The surface our nanobody covers is built mostly from beta strands, rich in tyrosines and small hydrophobic side chains, with loops and charged residues around them. It belongs to a CAP-Gly domain-containing protein from Micromonosporaceae.

Here is the target: MDRDDADRYPYRDRDLERVRPSELRVGDLVAHAGPAGSRMYCGDPVTFVAWAGFDPTWNCDTYRVEYRARWGEGYFVNPDRMHVYRVKTASEA

And here is the starting nanobody: QVQLQESGGGLVQPGGSLRLSCAASGSISGFNNVGWYRQAPGKQREPVAISDLIGITDYAEPVKGRFTISRDNAQNKVYLQMNSLKPEDTAVYYCWLREFFSPRFSWGQGTQVTVSS

Predicted complex (target, then binder):
Amino acid sequence: MDRDDADRYPYRDRDLERVRPSELRVGDLVAHAGPAGSRMYCGDPVTFVAWAGFDPTWNCDTYRVEYRARWGEGYFVNPDRMHVYRVKTASEA
Amino acid sequence: QVQLQESGGGLVQPGGSLRLSCAASGSISGFNNVGWYRQAPGKQREPVAISDLIGITDYAEPVKGRFTISRDNAQNKVYLQMNSLKPEDTAVYYCWLREFFSPRFSWGQGTQVTVSS
Repeated sequence: MDRDDADRYPYRDRDLERVRPSELRVGDLVAHAGPAGSRMYCGDPVTFVAWAGFDPTWNCDTYRVEYRARWGEGYFVNPDRMHVYRVKTASEA
Repeated sequence: QVQLQESGGGLVQPGGSLRLSCAASGSISGFNNVGWYRQAPGKQREPVAISDLIGITDYAEPVKGRFTISRDNAQNKVYLQMNSLKPEDTAVYYCWLREFFSPRFSWGQGTQVTVSS
């Protein structure tokens, strides 16, 4: 295991909380996968969350979530039933 | 980059089963959301199944209890086990994957599933 990978991806499954996109708040660390199969994760600060329309296929609202990663800005648009993960806070551990 | 190829479709009687496979090729890094969509003639593409970041699965209501998504990250393969098939399951089935670090979707060419007596 590369030492840089452990520094960049310090979180594990147990550190993550499954949430709906609508539950994310600015400042939450949204989780992203590290190396394939490693079950190691990083947390990228959420910078923006907004309603992005209704998805009739999933029968729920969609949300645009923007975040800041080490390599730049990212975003996703998910139906609210397509869960994502955020890093648990110390008070939640 | 990432190329997707579905297989395993075919003609099956109602109540039958099929197992779809999706082989991913090319370089996949940091990627972990995978799923299946289907599209019936004259209808919009609709979600069927998703396997999320840590492997938790979600299903569209019409297929819950009958379909099971699974993945083999080592071989870059995704599967859809379809049991108790009904005529309304007739559609072209597509696998997809989305790298969480990028909004980019990769889609396969699809595999036809036909459920008919």

Residues are numbered sequentially along each chain, not by an antibody scheme. Every structure and every verdict on binding here comes from computation, not measurement. Each design is compared with the parent sequence, the best one up to that point.

We begin with D52N in CDR2 and R98P in CDR3, which the model says likely diminish binding severely. The binder's D52 forms a salt bridge with target R18 and a hydrogen bond with target Y85, while its R98 hydrogen-bonds to target N78. Asparagine drops the charge and proline cannot donate a hydrogen bond. No reliable pose emerges, and either substitution could be responsible.

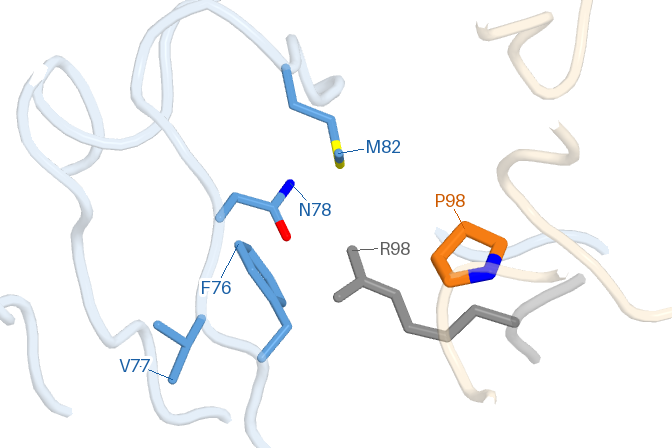
R98P laid onto the earlier pose near target V77 and N78, with the old side chain gray, the new one orange and target residues blue. Only one of the repeated predictions is pictured each time, with dashes for its possible hydrogen bonds; the description keeps to bonds found in a majority of the models.

With N32F in CDR1, the binder is expected to bind far less tightly. Its N32 only grazes target A33, yet with phenylalanine the model cannot place the binder with confidence. So light a contact does not explain the loss, though the ring may be too bulky.

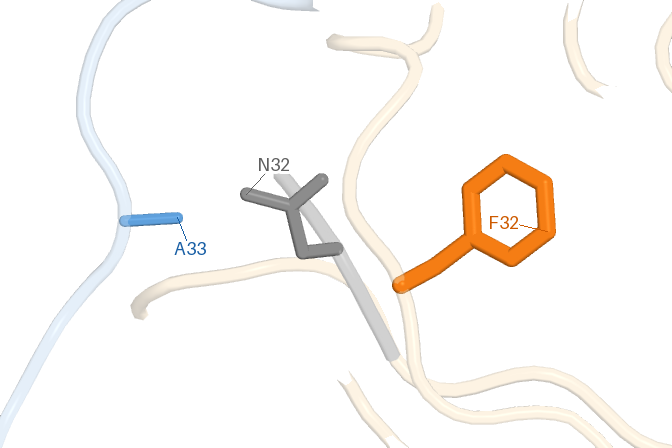
N32F beside target A33.

Checked in silico, D58H in CDR2 looks like a major downgrade. The binder's D58 pairs with target R18, and with histidine there is no convincing pose. A mostly neutral ring is presumably a poor substitute for a carboxylate facing arginine.

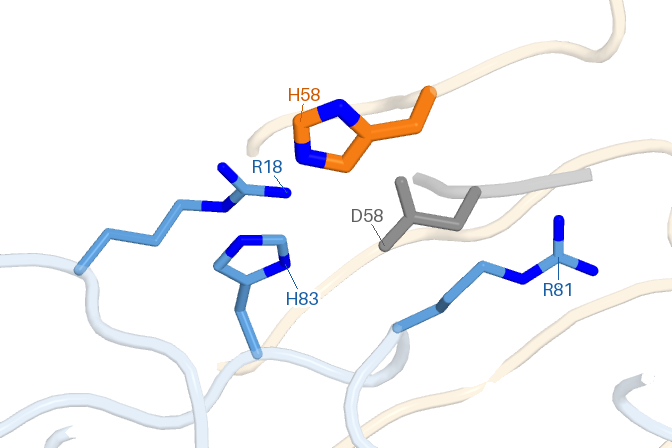
D58H with target R18, R81 and H83.

The predicted affinity with L53Y and I54L, both in CDR2, trails that of the parent sequence by a wide margin. The binder's L53 and I54 both rest on target Y41 and Y85, with L53 also reaching target A31 and A33. The variant has no dependable pose. Tyrosine may crowd this patch, but this design cannot separate the substitutions.

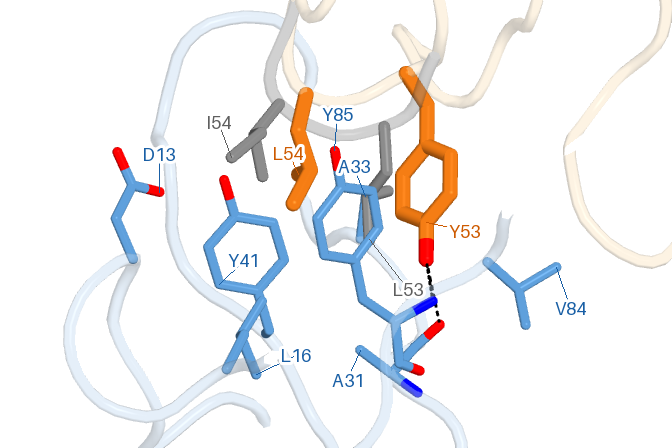
L53Y and I54L among target A31, A33, Y41 and Y85.

With L53F and I54W, the binder likely ranks far below the parent sequence. Both aliphatic side chains become aromatic, and the docking becomes uncertain. Perhaps the space beside target Y41 and Y85 cannot take that much bulk.

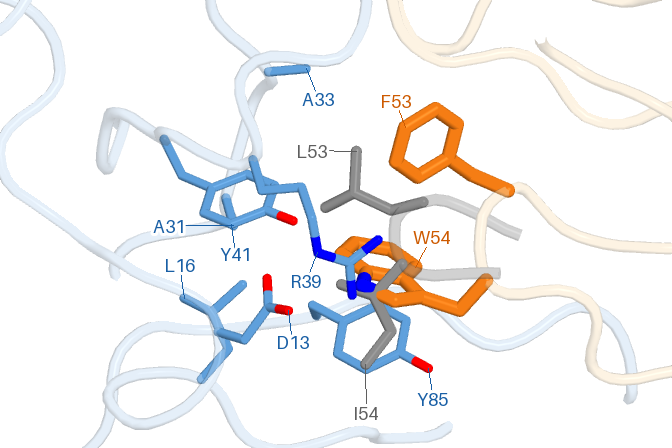
L53F and I54W near target D13, A33, Y41 and Y85.

From what the model says, I54L alone likely enhances binding. Isoleucine packs against target D13, Y41 and Y85 and makes a backbone hydrogen bond to target R39. Leucine gives up that bond but keeps the packing and adds target L16, plausibly because it branches farther from the backbone. The binder's D58 also gains a salt bridge to target R81. This becomes the parent sequence, and it points to L53Y as the trouble in the earlier pair.

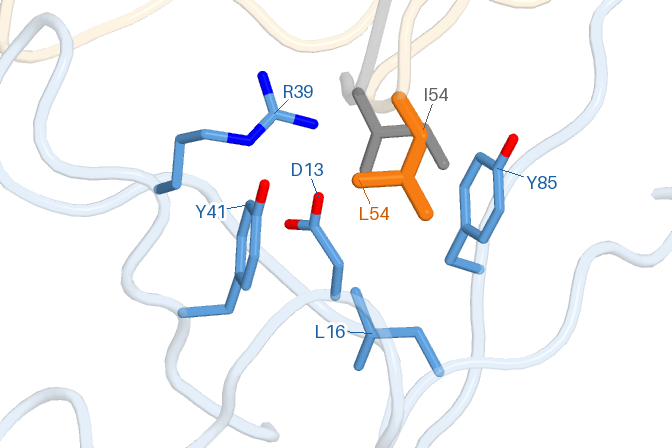
I54L with target D13, L16, R39, Y41 and Y85.

With N32H, the binder is expected to bind about as tightly. In the current parent sequence, N32 hydrogen-bonds to the backbone of target A33. Histidine makes no lasting contact, which suggests that bond is worth little. We keep asparagine.

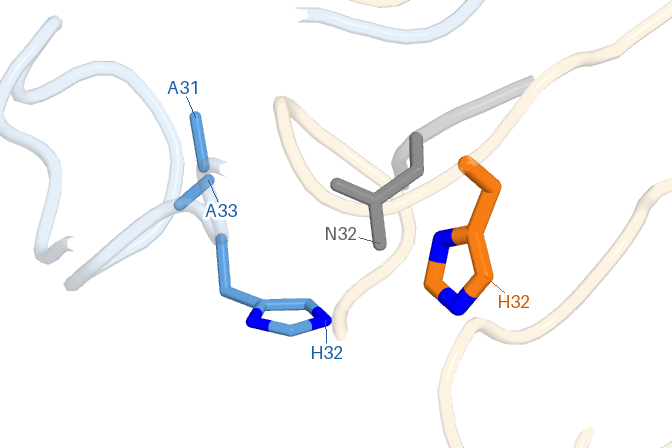
N32H near target A31, H32 and A33.

In silico, N32S looks like a wash. Serine also loses the hydrogen bond, while the binder's F100 picks up packing on target A33. Position 32 seems to tolerate different polar side chains, and the parent sequence stands.

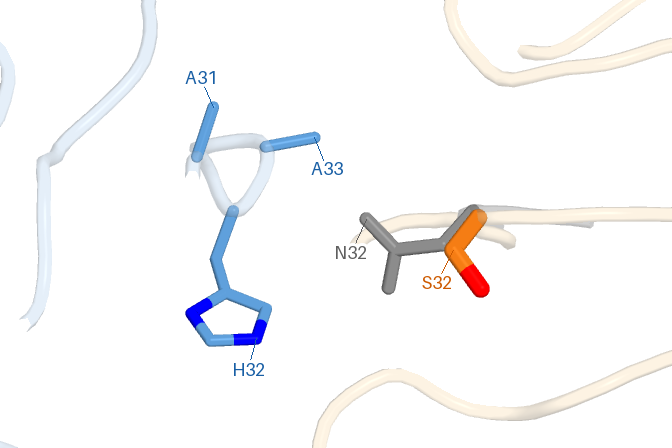
N32S alongside target A31, H32 and A33.

The computed affinity with L53F falls well short of the parent sequence's. Leucine touches target A33, Y41 and Y85; phenylalanine keeps only the tyrosines, and the binder shifts. Although its F100 gains target A33, its N33 loses a hydrogen bond to the backbone of target H83, and its P47 and I50 come off target W58. The larger ring appears to lever other contacts apart.

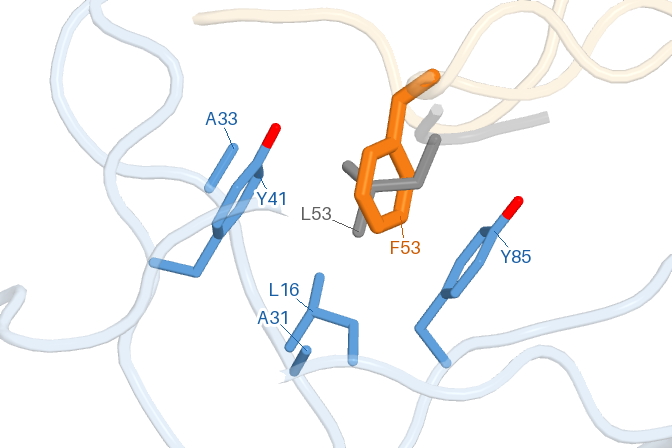
L53F among target A31, A33, Y41 and Y85.

With L53Q, the binder likely ranks far beneath the parent sequence. Glutamine is near leucine in size but polar, and it holds no stable contact with this hydrophobic patch. The binder moves: its N33 lets go of target H83, its F31 meets target A33, and its D58 trades target R81 for R18. Size alone does not seem to be enough.

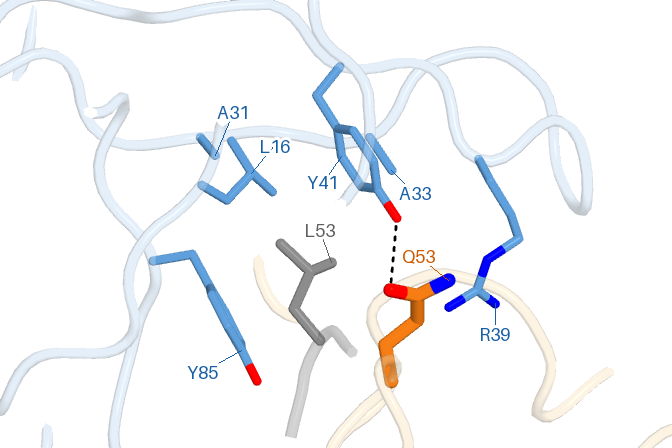
L53Q near target A33, R39, Y41 and Y85.

According to the model, L53A likely weakens binding greatly, and it leaves no trustworthy pose. Alanine is nonpolar but probably too short to reach the target's tyrosines. Position 53 appears to need both leucine's size and its hydrophobicity.

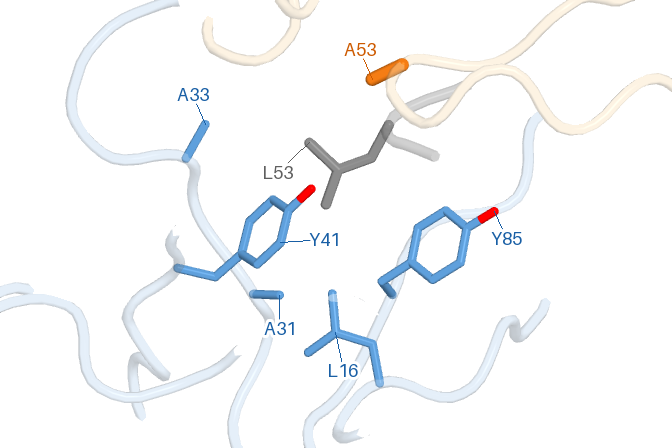
L53A with target A31, A33, Y41 and Y85.

With L54V, the binder is expected to bind less tightly. Valine restores the backbone hydrogen bond to target R39 and still touches target Y85, but loses target D13, L16 and Y41. As with isoleucine, that bond seems to count for less than leucine's reach.

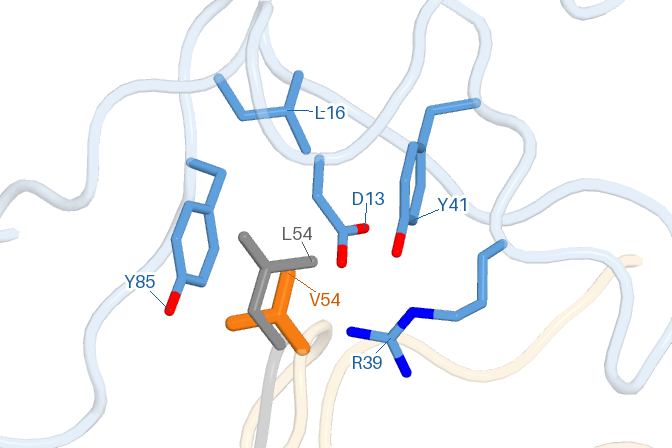
L54V beside target D13, L16, R39, Y41 and Y85.

Checked computationally, S29D in CDR1 with R98Y looks like a downgrade. The binder's S29 only brushes a target loop, whereas aspartate packs on target A36 and hydrogen-bonds to the backbone of target G37. Tyrosine keeps arginine's hydrogen bonds to target V77 and N78 and adds packing on target N78 and M82. The binder's D58 again swaps target R81 for R18. These mostly richer contacts do not explain the drop.

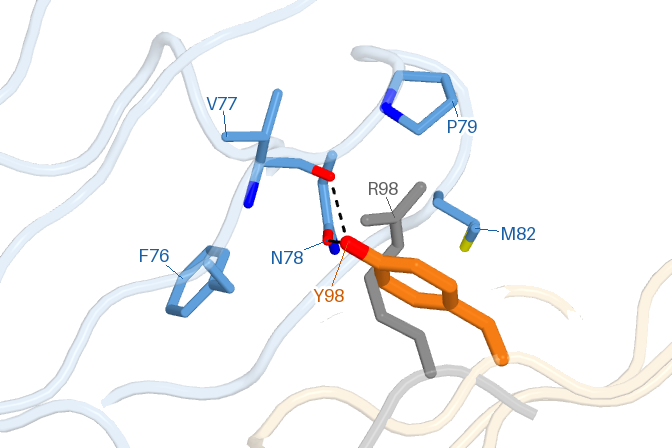
R98Y with target F76, V77, N78 and M82.

The predicted affinity with D52Y and the CDR3 substitution F101L lags far behind the parent sequence's. The binder's D52 engages target R18 and Y85, and its F101 leans on target W71; the variant finds no credible pose. Losing the salt bridge is a plausible cause, but neither substitution is isolated.

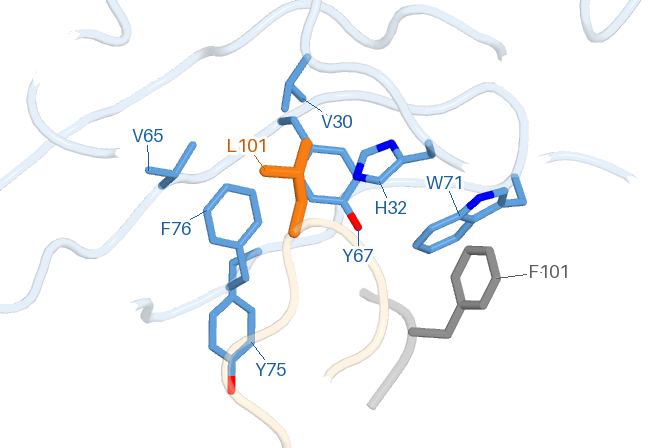
F101L laid onto the earlier pose near target H32, Y67, W71 and F76.

With L53E and L54R, the binder likely ranks far lower than the parent sequence. Charges replace the leucines lying on target Y41 and Y85, and the model settles on no clear arrangement. Burying charged groups against those rings is probably costly.

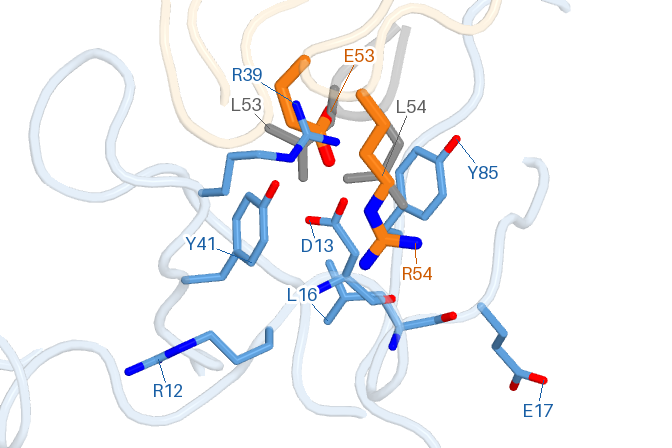
L53E and L54R laid onto the earlier pose near target D13, L16, Y41 and Y85.

The model says N33V in CDR1 with L54H likely diminishes binding sharply. Valine cannot make the side-chain hydrogen bond that asparagine can offer the backbone of target H83, and histidine brings a polar ring to the patch around target L16. The pose becomes unreliable, and either substitution might account for it.

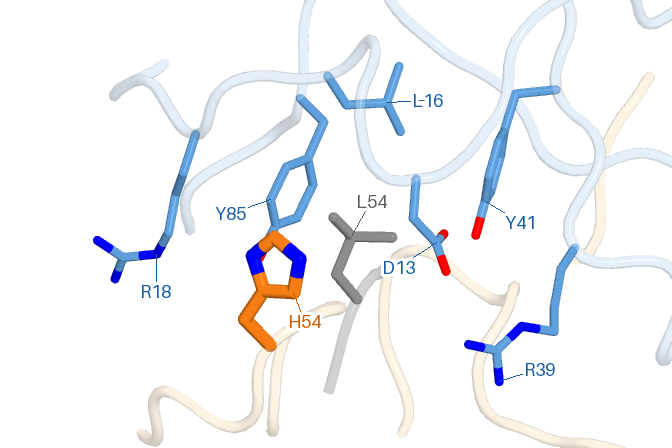
L54H among target D13, L16, Y41 and Y85.

With R98Q and F101L, the binder is expected to bind more tightly. Glutamine keeps the hydrogen bond to target N78 but loses the one to the backbone of target V77. Where phenylalanine leans on target W71, leucine settles among target V30, H32, Y67, F76 and V84, with backbone hydrogen bonds to H32 and Y67. The smaller side chain may let the loop seat more closely, though the credit belongs to the pair. Both are kept, which also suggests that D52Y drove the earlier loss with F101L.

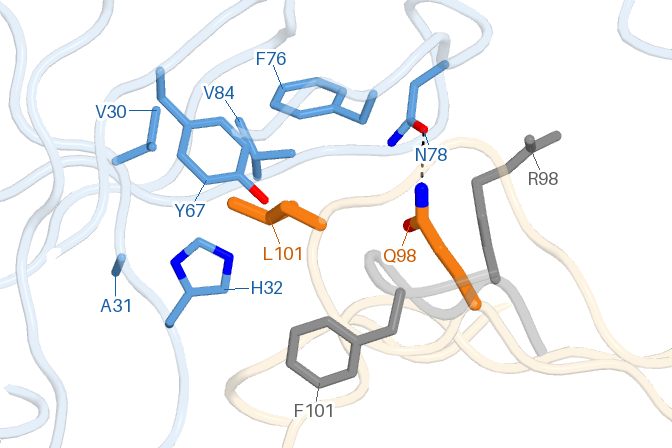
F101L and R98Q, with the old binder laid onto the new pose, near target V30, H32, Y67, F76 and N78.

That design is the best overall. It carries I54L, R98Q and F101L, has a confidently modelled interface, and is predicted to bind far better than the starting nanobody.

Its sequence is: QVQLQESGGGLVQPGGSLRLSCAASGSISGFNNVGWYRQAPGKQREPVAISDLLGITDYAEPVKGRFTISRDNAQNKVYLQMNSLKPEDTAVYYCWLQEFLSPRFSWGQGTQVTVSS

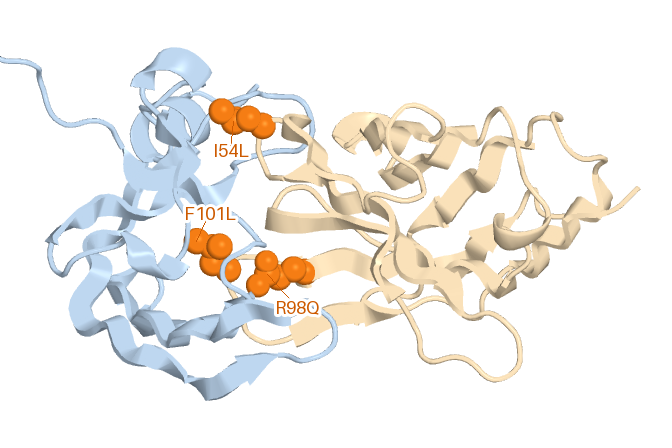
The whole final complex, with the target pale blue, the binder pale orange and side chains that differ from the start as orange spheres.

So what does this target want? The predictions favor leucines at binder positions 53 and 54, against target Y41 and Y85, with L54 extending to target L16. They favor keeping the binder's D52 opposite target R18 and its N33 at the backbone of target H83, although those positions change only in paired substitutions. An acid at binder position 58 is preferred over histidine in the starting design, even though it has no steady contact in the best one.

In CDR3, the predictions favor glutamine at 98, bonded to target N78, together with leucine at 101, in the pocket by target V30, Y67 and F76. The binder's Y37, P47, I50 and W96, never varied here, cover target W58 with aromatic and nonpolar side chains. Binder position 32 accepts asparagine, histidine or serine. The things to avoid, by these predictions, are phenylalanine at 32, anything aromatic, polar or tiny at 53, and a shorter side chain at 54.